The target is a bulb-type lectin domain-containing protein from Mesoterricola silvestris, and the sequence used here may be just one domain of it.

Target sequence: MNLLGLLVVLLGASTGARCAELEVLASGQSATYLSISLGSGKFEFNTHYAVDRGNSGLKLRRDLEFSTPLGLKLTRKGMNGDCELIMQEDGNLCIYQAGGHVWDARIQGEGCRLLMDNVSGEVYVKDKFGKVLWQALHNHTDDH

The site spans several strands and the loops beside them, mixing hydrophobic and charged side chains. The binder is an 85-residue miniprotein.

Starting design: MSPQIVEFDVSKYADIPESFLDDPEYIVELPGKFLRKLKKFVPDAVVVKIKGDRAVMVSEEELSEEERLLILKSVLKFLGLPVKD

The predicted pose of the binder on its target:
Amino acid sequence: MNLLGLLVVLLGASTGARCAELEVLASGQSATYLSISLGSGKFEFNTHYAVDRGNSGLKLRRDLEFSTPLGLKLTRKGMNGDCELIMQEDGNLCIYQAGGHVWDARIQGEGCRLLMDNVSGEVYVKDKFGKVLWQALHNHTDDH
Amino acid sequence: MSPQIVEFDVSKYADIPESFLDDPEYIVELPGKFLRKLKKFVPDAVVVKIKGDRAVMVSEEELSEEERLLILKSVLKFLGLPVKD
Repeated sequence: MNLLGLLVVLLGASTGARCAELEVLASGQSATYLSISLGSGKFEFNTHYAVDRGNSGLKLRRDLEFSTPLGLKLTRKGMNGDCELIMQEDGNLCIYQAGGHVWDARIQGEGCRLLMDNVSGEVYVKDKFGKVLWQALHNHTDDH
Repeated sequence: MSPQIVEFDVSKYADIPESFLDDPEYIVELPGKFLRKLKKFVPDAVVVKIKGDRAVMVSEEELSEEERLLILKSVLKFLGLPVKD
């Protein structure tokens, strides 16, 4: 696990706040937990405890949460352990649990990075040529 | 005051890999700020729940069919499904 990607955020935000892209994961990097603040929102990847009310009473479970500073939120219930977000060297953005596939963006490319715009809070993947291959927000995110 | 609840057959709008059919439920919440970028008004948040080939969209405001399809396709693209034109 490479944790160095988690520490880049504050310095980049200070020096280039209006135009800087923040690198969340470089090609080949992964994380089991990410929390990057941007204004009143944040980028978060976490598998947290939640309580489920079942036929037998209350039950503790683990839920995967992937959210962006703009407030888009993906939840997948019942993961039963930590998940790992990986920006793979083949250019696919993937979530695994104990080596088993959970989700992927279904993209490929060379030198791909998971990025966040530190002004807009948009989250996306670019290849080494700067082409956007995937966006966490839908394809109208350039409408201001 | 009554939320609008609409069901969709996801296979009408996207190619669904077999592995997706076995996934647990996905819950995608789209806040009003995100929805304003899709159109000129500011609705309350919309929640889309997807399991297998079925989706349920819940909104506090009544949405047009065009609006619902735009939101659904955005969620399907976000989940990495190949959306049909």

All structures and changes in binding described here come from computation, not from experiment. Each variant is compared with the parent, the best design up to that point. The starting design has no reliably modelled position on the target.

K37→N, in the binder's first helix, leaves predicted binding about the same. Neither version docks convincingly, so removing this charge says little about the site. The starting design remains the parent.

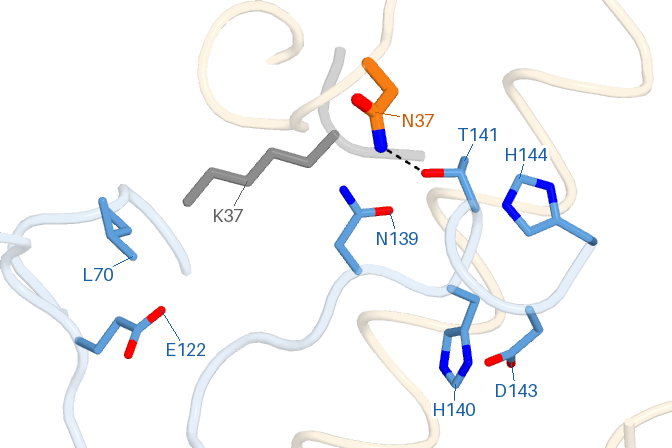
K37→N near target N139, H140 and D143, with the old side chain in gray, the new one in orange and target residues in blue. Throughout, dashed lines are the polar contacts of just the one model drawn; the description keeps to bonds found in a majority of the models.

K33→F in the first helix, with K77→R and F78→Y in the second, weakens predicted binding. The placement is still uncertain, so no contact explains the decline and no single swap can be blamed. All three are dropped.

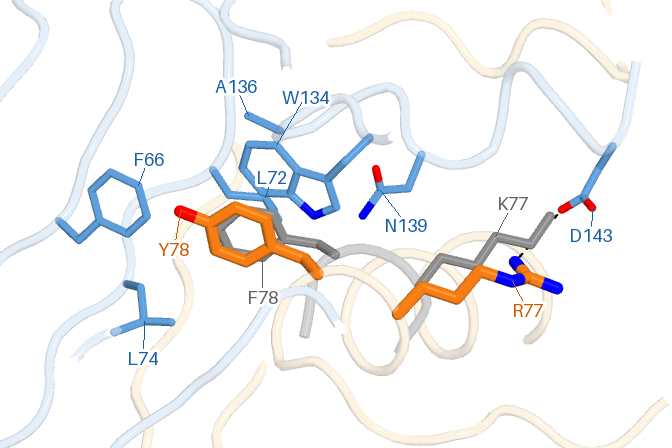
F78→Y and K77→R, with target F66, L72, L74 and W134.

With E67→Q in the second helix, predicted affinity rises. The binder now takes a definite position, although Q67 makes no consistent contact with the target. Losing the negative charge may act indirectly, but the contacts do not show how. Q67 is carried forward.

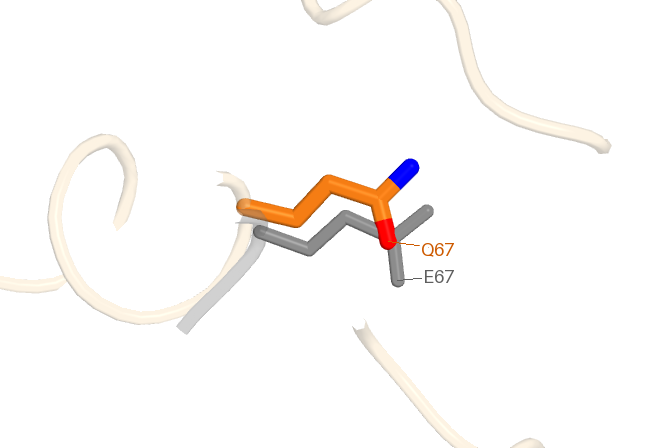
E67→Q, with no target residue near enough to be drawn.

L79→M, further along that helix, is expected to help. The leucine rests on target L74 and makes a backbone hydrogen bond to W103, whereas the methionine lies against W103 itself. A flexible, sulfur-containing side chain plausibly suits that aromatic ring. Binder Y26 also trades its contacts with target R76 for a hydrogen bond to the V102 backbone, and binder L30 leaves target L137. M79 stays.

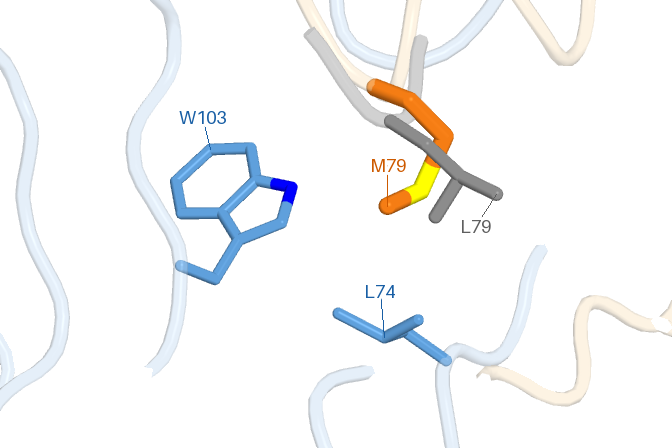
L79→M, with target L74 and W103.

The next variant combines L30→V in the second strand, F34→M in the first helix and L69→E in the second helix, and predicted binding is stronger. V30 sits against target L137, which L30 only grazed. M34 keeps the phenylalanine's contact with L137 and exchanges N139 for target L70 and L72, while position 69 stays clear of the target. Binder K33 gains target L70, and binder F78 loses a backbone hydrogen bond to W134. A better fit to these leucines may be the reason, though the swaps cannot be credited separately. All three join the parent.

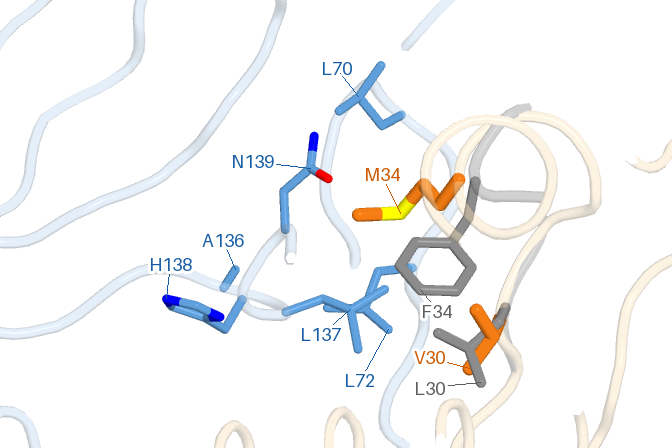
F34→M and L30→V, with target L70, L72 and L137.

E29→W, in the second strand, makes predicted affinity fall sharply. Both residues lie against target K73 and pair with it backbone to backbone, so the contacts alone do not explain the drop. Glutamate may offer the lysine a favorable charge that bulky, neutral tryptophan cannot. The parent keeps E29.

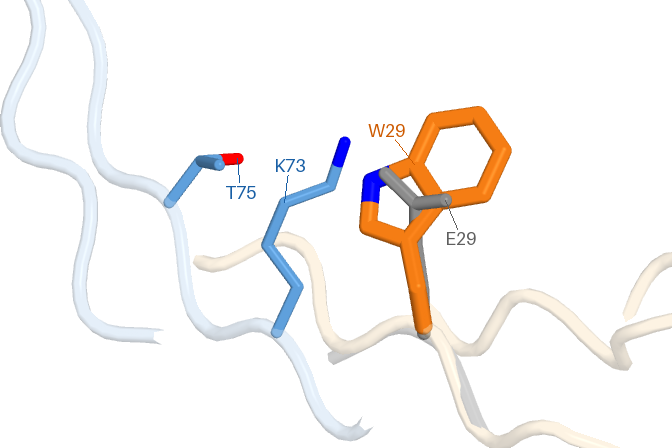
E29→W, with target K73 and T75.

Y26→G, on the same strand, is expected to hurt badly. The tyrosine lies across target L74 and R76 and hydrogen-bonds to the V102 backbone, and with glycine the binder has no dependable placement. Glycine removes both ring and hydroxyl, and may loosen the strand too. Y26 is retained.

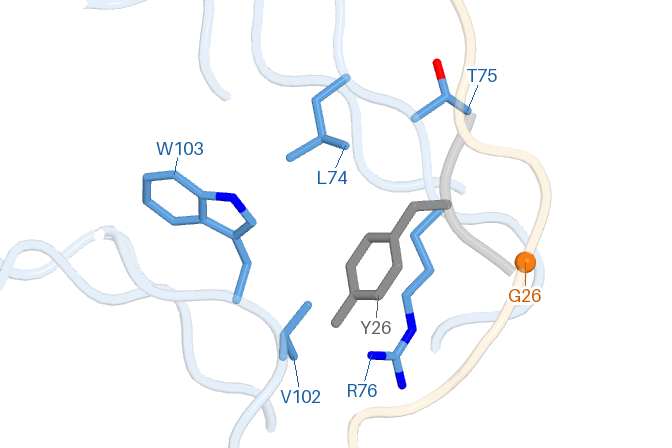
Y26→G laid onto the parent's pose, with target L74, R76, V102 and W103.

When V28→T, E29→S and M79→Y are made together, predicted binding is much weaker. In the parent, V28 brushes target L72, K73 and L74, E29 pairs with K73, and M79 rests on L74 and W103. The variant no longer docks convincingly. Added polarity beside a hydrophobic surface or the lost charge could be responsible, and the whole set is discarded.

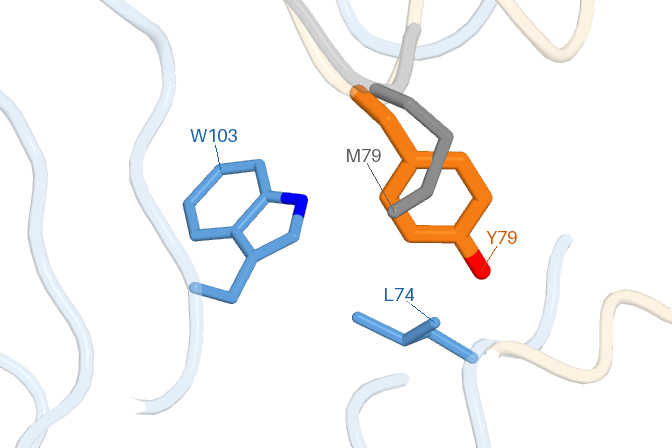
M79→Y laid onto the parent's pose, with target L74 and W103.

S74→T, in the binder's second helix, lowers predicted affinity. Both side chains touch target L137, so the contacts give no clear cause. Threonine's extra methyl may fit poorly here or suit the helix less well. Serine stays.

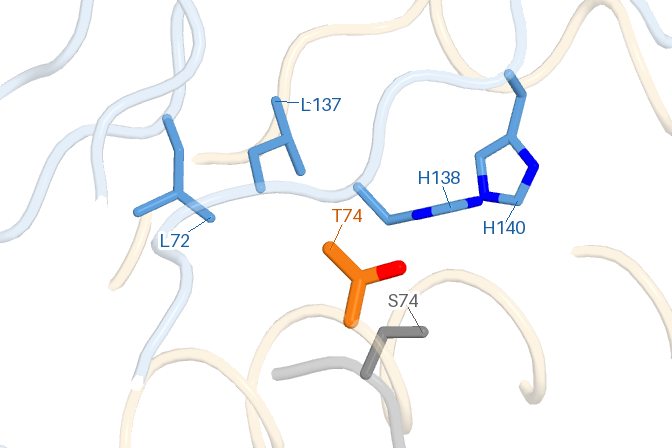
S74→T, with target L72, L137, H138 and H140.

For F78→L, predicted binding is weaker. The phenylalanine nestles among target L72, L74, W134 and A136. Leucine holds on to only L72 and adds a backbone hydrogen bond to W103, while binder M79 slips off W103. The smaller side chain probably underfills this hydrophobic pocket, and F78 is kept.

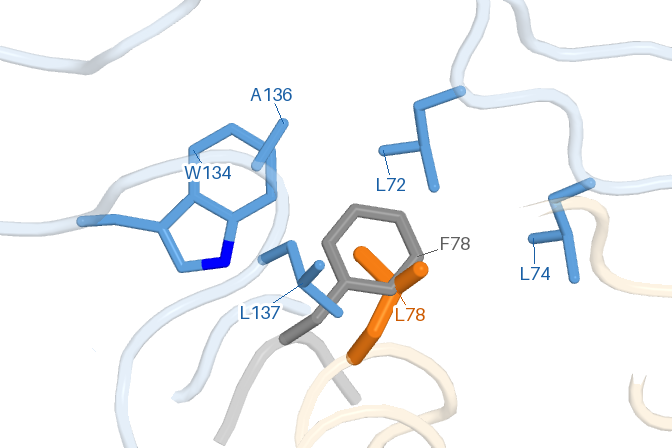
F78→L, with target L72, L74, W134 and A136.

F20→E, in a binder loop, is expected to hurt. The phenylalanine has no lasting contact with the target, and the glutamate forms a salt bridge with target R106. Binder L38 gains target N139 and binder F78 gains L137, but M79 again loses W103. The exposed ion pair may not repay that loss, or the phenylalanine may support the binder's own fold. The swap is not adopted.

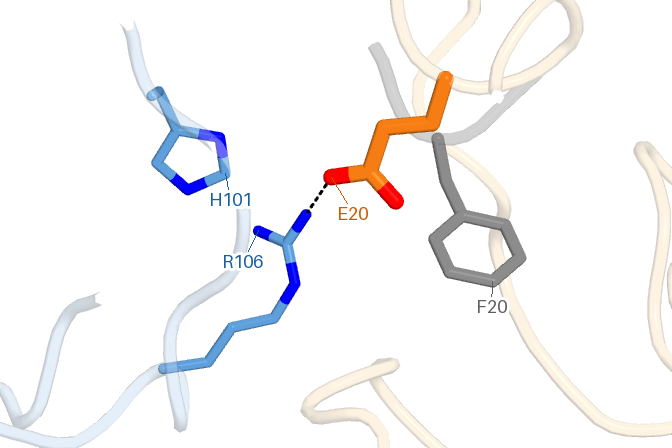
F20→E, with target H101 and R106.

P17→R, another loop swap, brings predicted affinity down. Proline just skims target R106, whereas arginine puts a like charge beside it, which probably repels. Binder D23, L38 and K73 pick up target R76, N139 and H140 respectively, but M79 comes away from W103. The parent is unchanged.

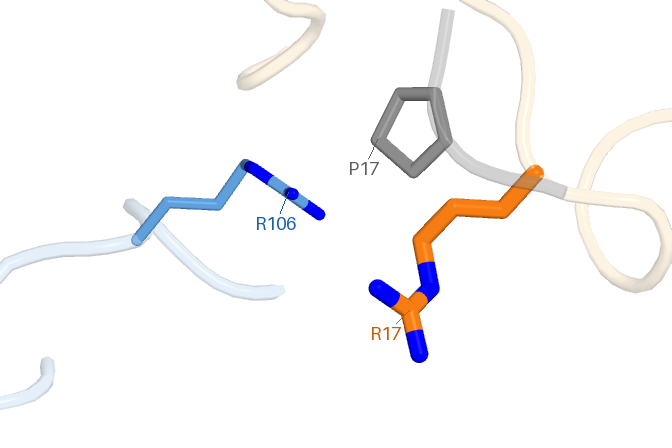
P17→R, with target R106.

With M79→F, predicted binding is stronger. Methionine touches target L74 and W103, while phenylalanine lies against W103 and makes a backbone hydrogen bond to R106. A nonpolar ring plausibly complements the tryptophan. The interface also shifts: binder V28 settles on target L72, and P31 on target L70 and L137, as M34 withdraws from those leucines. F79 is carried forward.

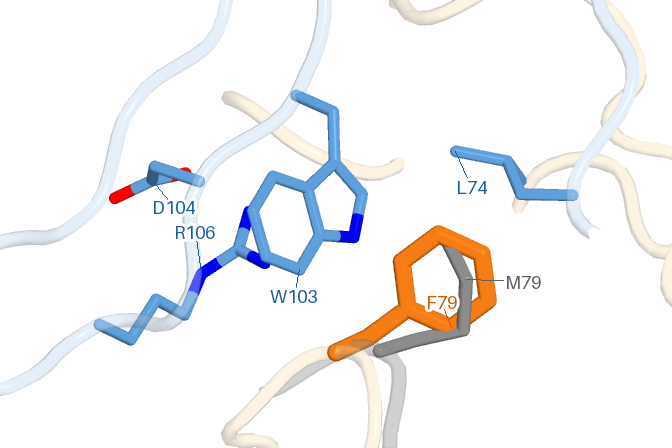
M79→F, with target L74, W103 and R106.

Y26→D makes predicted affinity fall steeply. In this parent the tyrosine contacts target L74, R76 and W103 and bonds to the V102 backbone. Aspartate might seem a partner for R76, yet the complex is no longer placed with any certainty. Taken with the glycine variant, this suggests that the position needs the tyrosine's size and reach. Y26 stays.

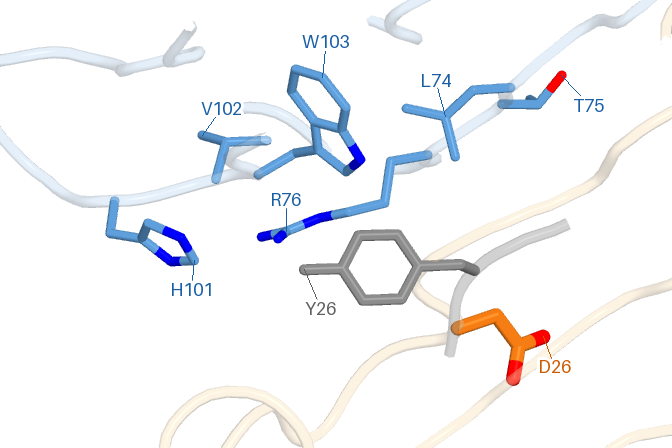
Y26→D laid onto the parent's pose, with target L74, R76, V102 and W103.

Combining D23→P, K33→D and S74→E gives much weaker predicted binding. Loop position 23 loses a faint contact with target H101, and position 33 grazes H140 either way. Binder S74 hydrogen-bonds to the backbone of target H138, whereas E74 lies against hydrophobic L137, an unlikely home for a charge. Binder K37 gains H140. The change at 74 may contribute but is not isolated, and none of the swaps is kept.

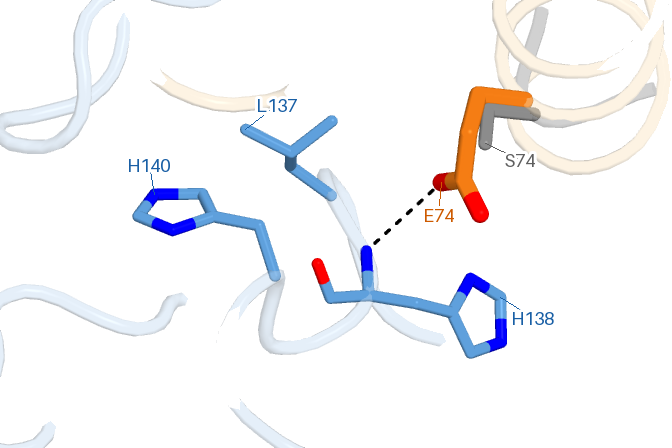
S74→E, with target L137, H138 and H140.

D23→A, V28→F and S74→V together are expected to hurt considerably. A23 has no steady partner, F28 touches target L74 where V28 touched L72, and V74 leans on H138 without the serine's hydrogen bond. Binder M34 regains target L137, but Y26 loses W103 and P31 loses target L70 and L72. The larger residue at 28 may displace the strand, though the causes cannot be separated. The parent stands.

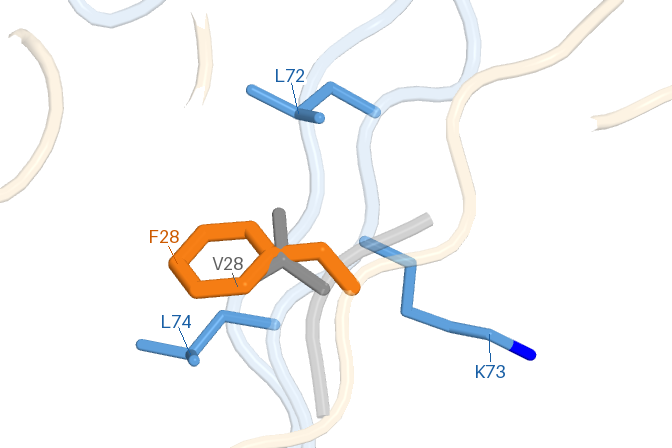
V28→F, with target L72, K73 and L74.

With P31→V, K33→S and F78→I, predicted affinity falls a long way. The parent's P31 fits against target L70, G71, L72 and L137, and K33 only brushes H140. F78 is surrounded by target F66, L72, L74, W103, W134 and A136, with a backbone hydrogen bond to W134. The variant finds no reliable position. Altering two well-seated hydrophobic residues at once is a likely cause, and the set is dropped.

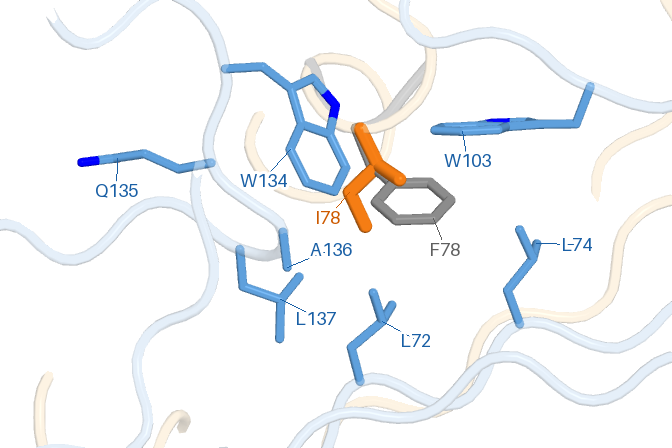
F78→I, with target L72, L74, W103, W134 and A136.

E29→Q, K77→R and F78→Y make predicted binding far weaker. In the parent, E29 pairs with target K73, binder K77 rests on H138 and F78 fills its pocket, but the variant's docking is uncertain. It removes the charge beside K73 and adds a hydroxyl to a ring in nonpolar surroundings. Either could matter, as could the arginine, and none is adopted.

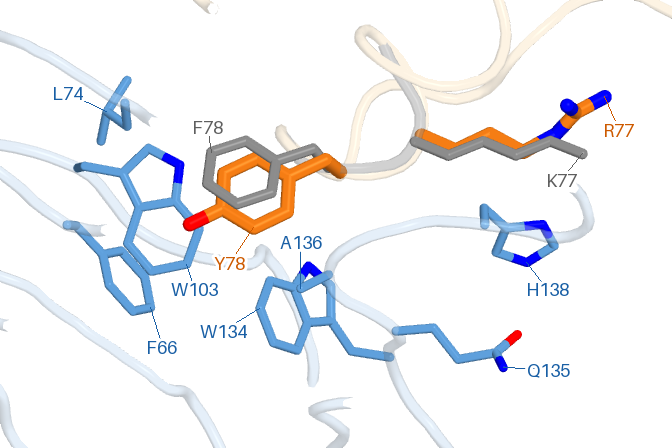
F78→Y and K77→R laid onto the parent's pose, with target F66, W103, W134 and H138.

P24→I, in the loop before the second strand, raises predicted affinity. Both residues lie against target R76, and binder Y26 loses its contact with W103, so the contacts do not account for the gain. Isoleucine may cover the arginine's aliphatic stem better or free the loop's backbone. I24 is kept.

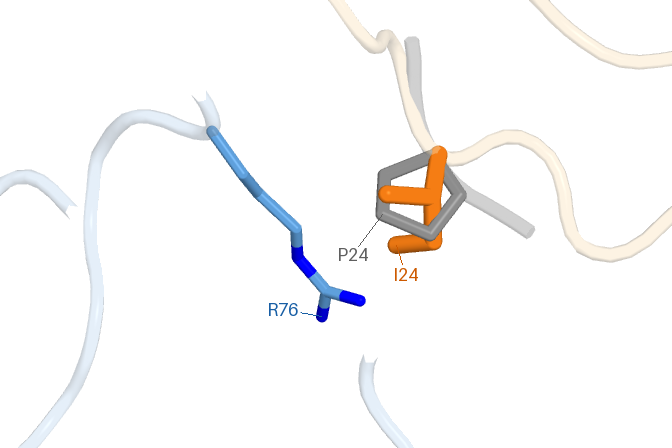
P24→I, with target R76.

That variant is the best overall, with far stronger predicted binding than the start and a confidently modelled interface. It carries P24→I, L30→V, F34→M, E67→Q, L69→E and, by way of methionine, L79→F.

Final design: MSPQIVEFDVSKYADIPESFLDDIEYIVEVPGKMLRKLKKFVPDAVVVKIKGDRAVMVSEEELSEEQRELILKSVLKFFGLPVKD

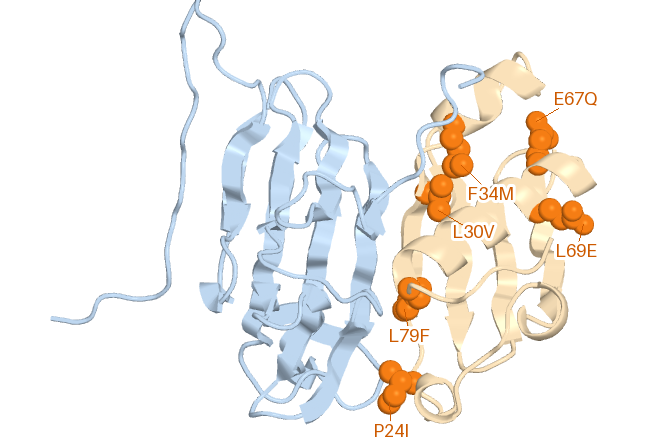
The whole final complex, with the target pale blue, the binder pale orange and the side chains that differ from the start as orange spheres.

The predictions favor a binder that pairs a strand with the target's and sets helix-borne aromatic rings on the neighboring hydrophobic surface. Binder I27 and E29 make the backbone pairing, with target T75 and K73. Along that strand, the models favor tyrosine at 26 to span target L74 and R76 and reach the V102 backbone, and glutamate at 29 beside K73. Compact, nonpolar V28 and P31 cover the leucines around target L72, though neither was varied alone. Just before the strand, isoleucine at 24 is preferred to proline against R76.

On the second helix, phenylalanine is favored both at 78, in the pocket lined by target F66, L72, L74, W103, W134 and A136, and at 79, against W103. At the rim, binder M34 and L70 touch target H140, L81 touches R106, and K37 forms a salt bridge with D143, but the value of these contacts is not established.

The predictions argue against shrinking binder Y26 or F78, placing a positive charge beside target R106, or trading binder F20 for a salt bridge there. Every variant that replaces binder E29 or S74 also fares worse, although most of those include other swaps.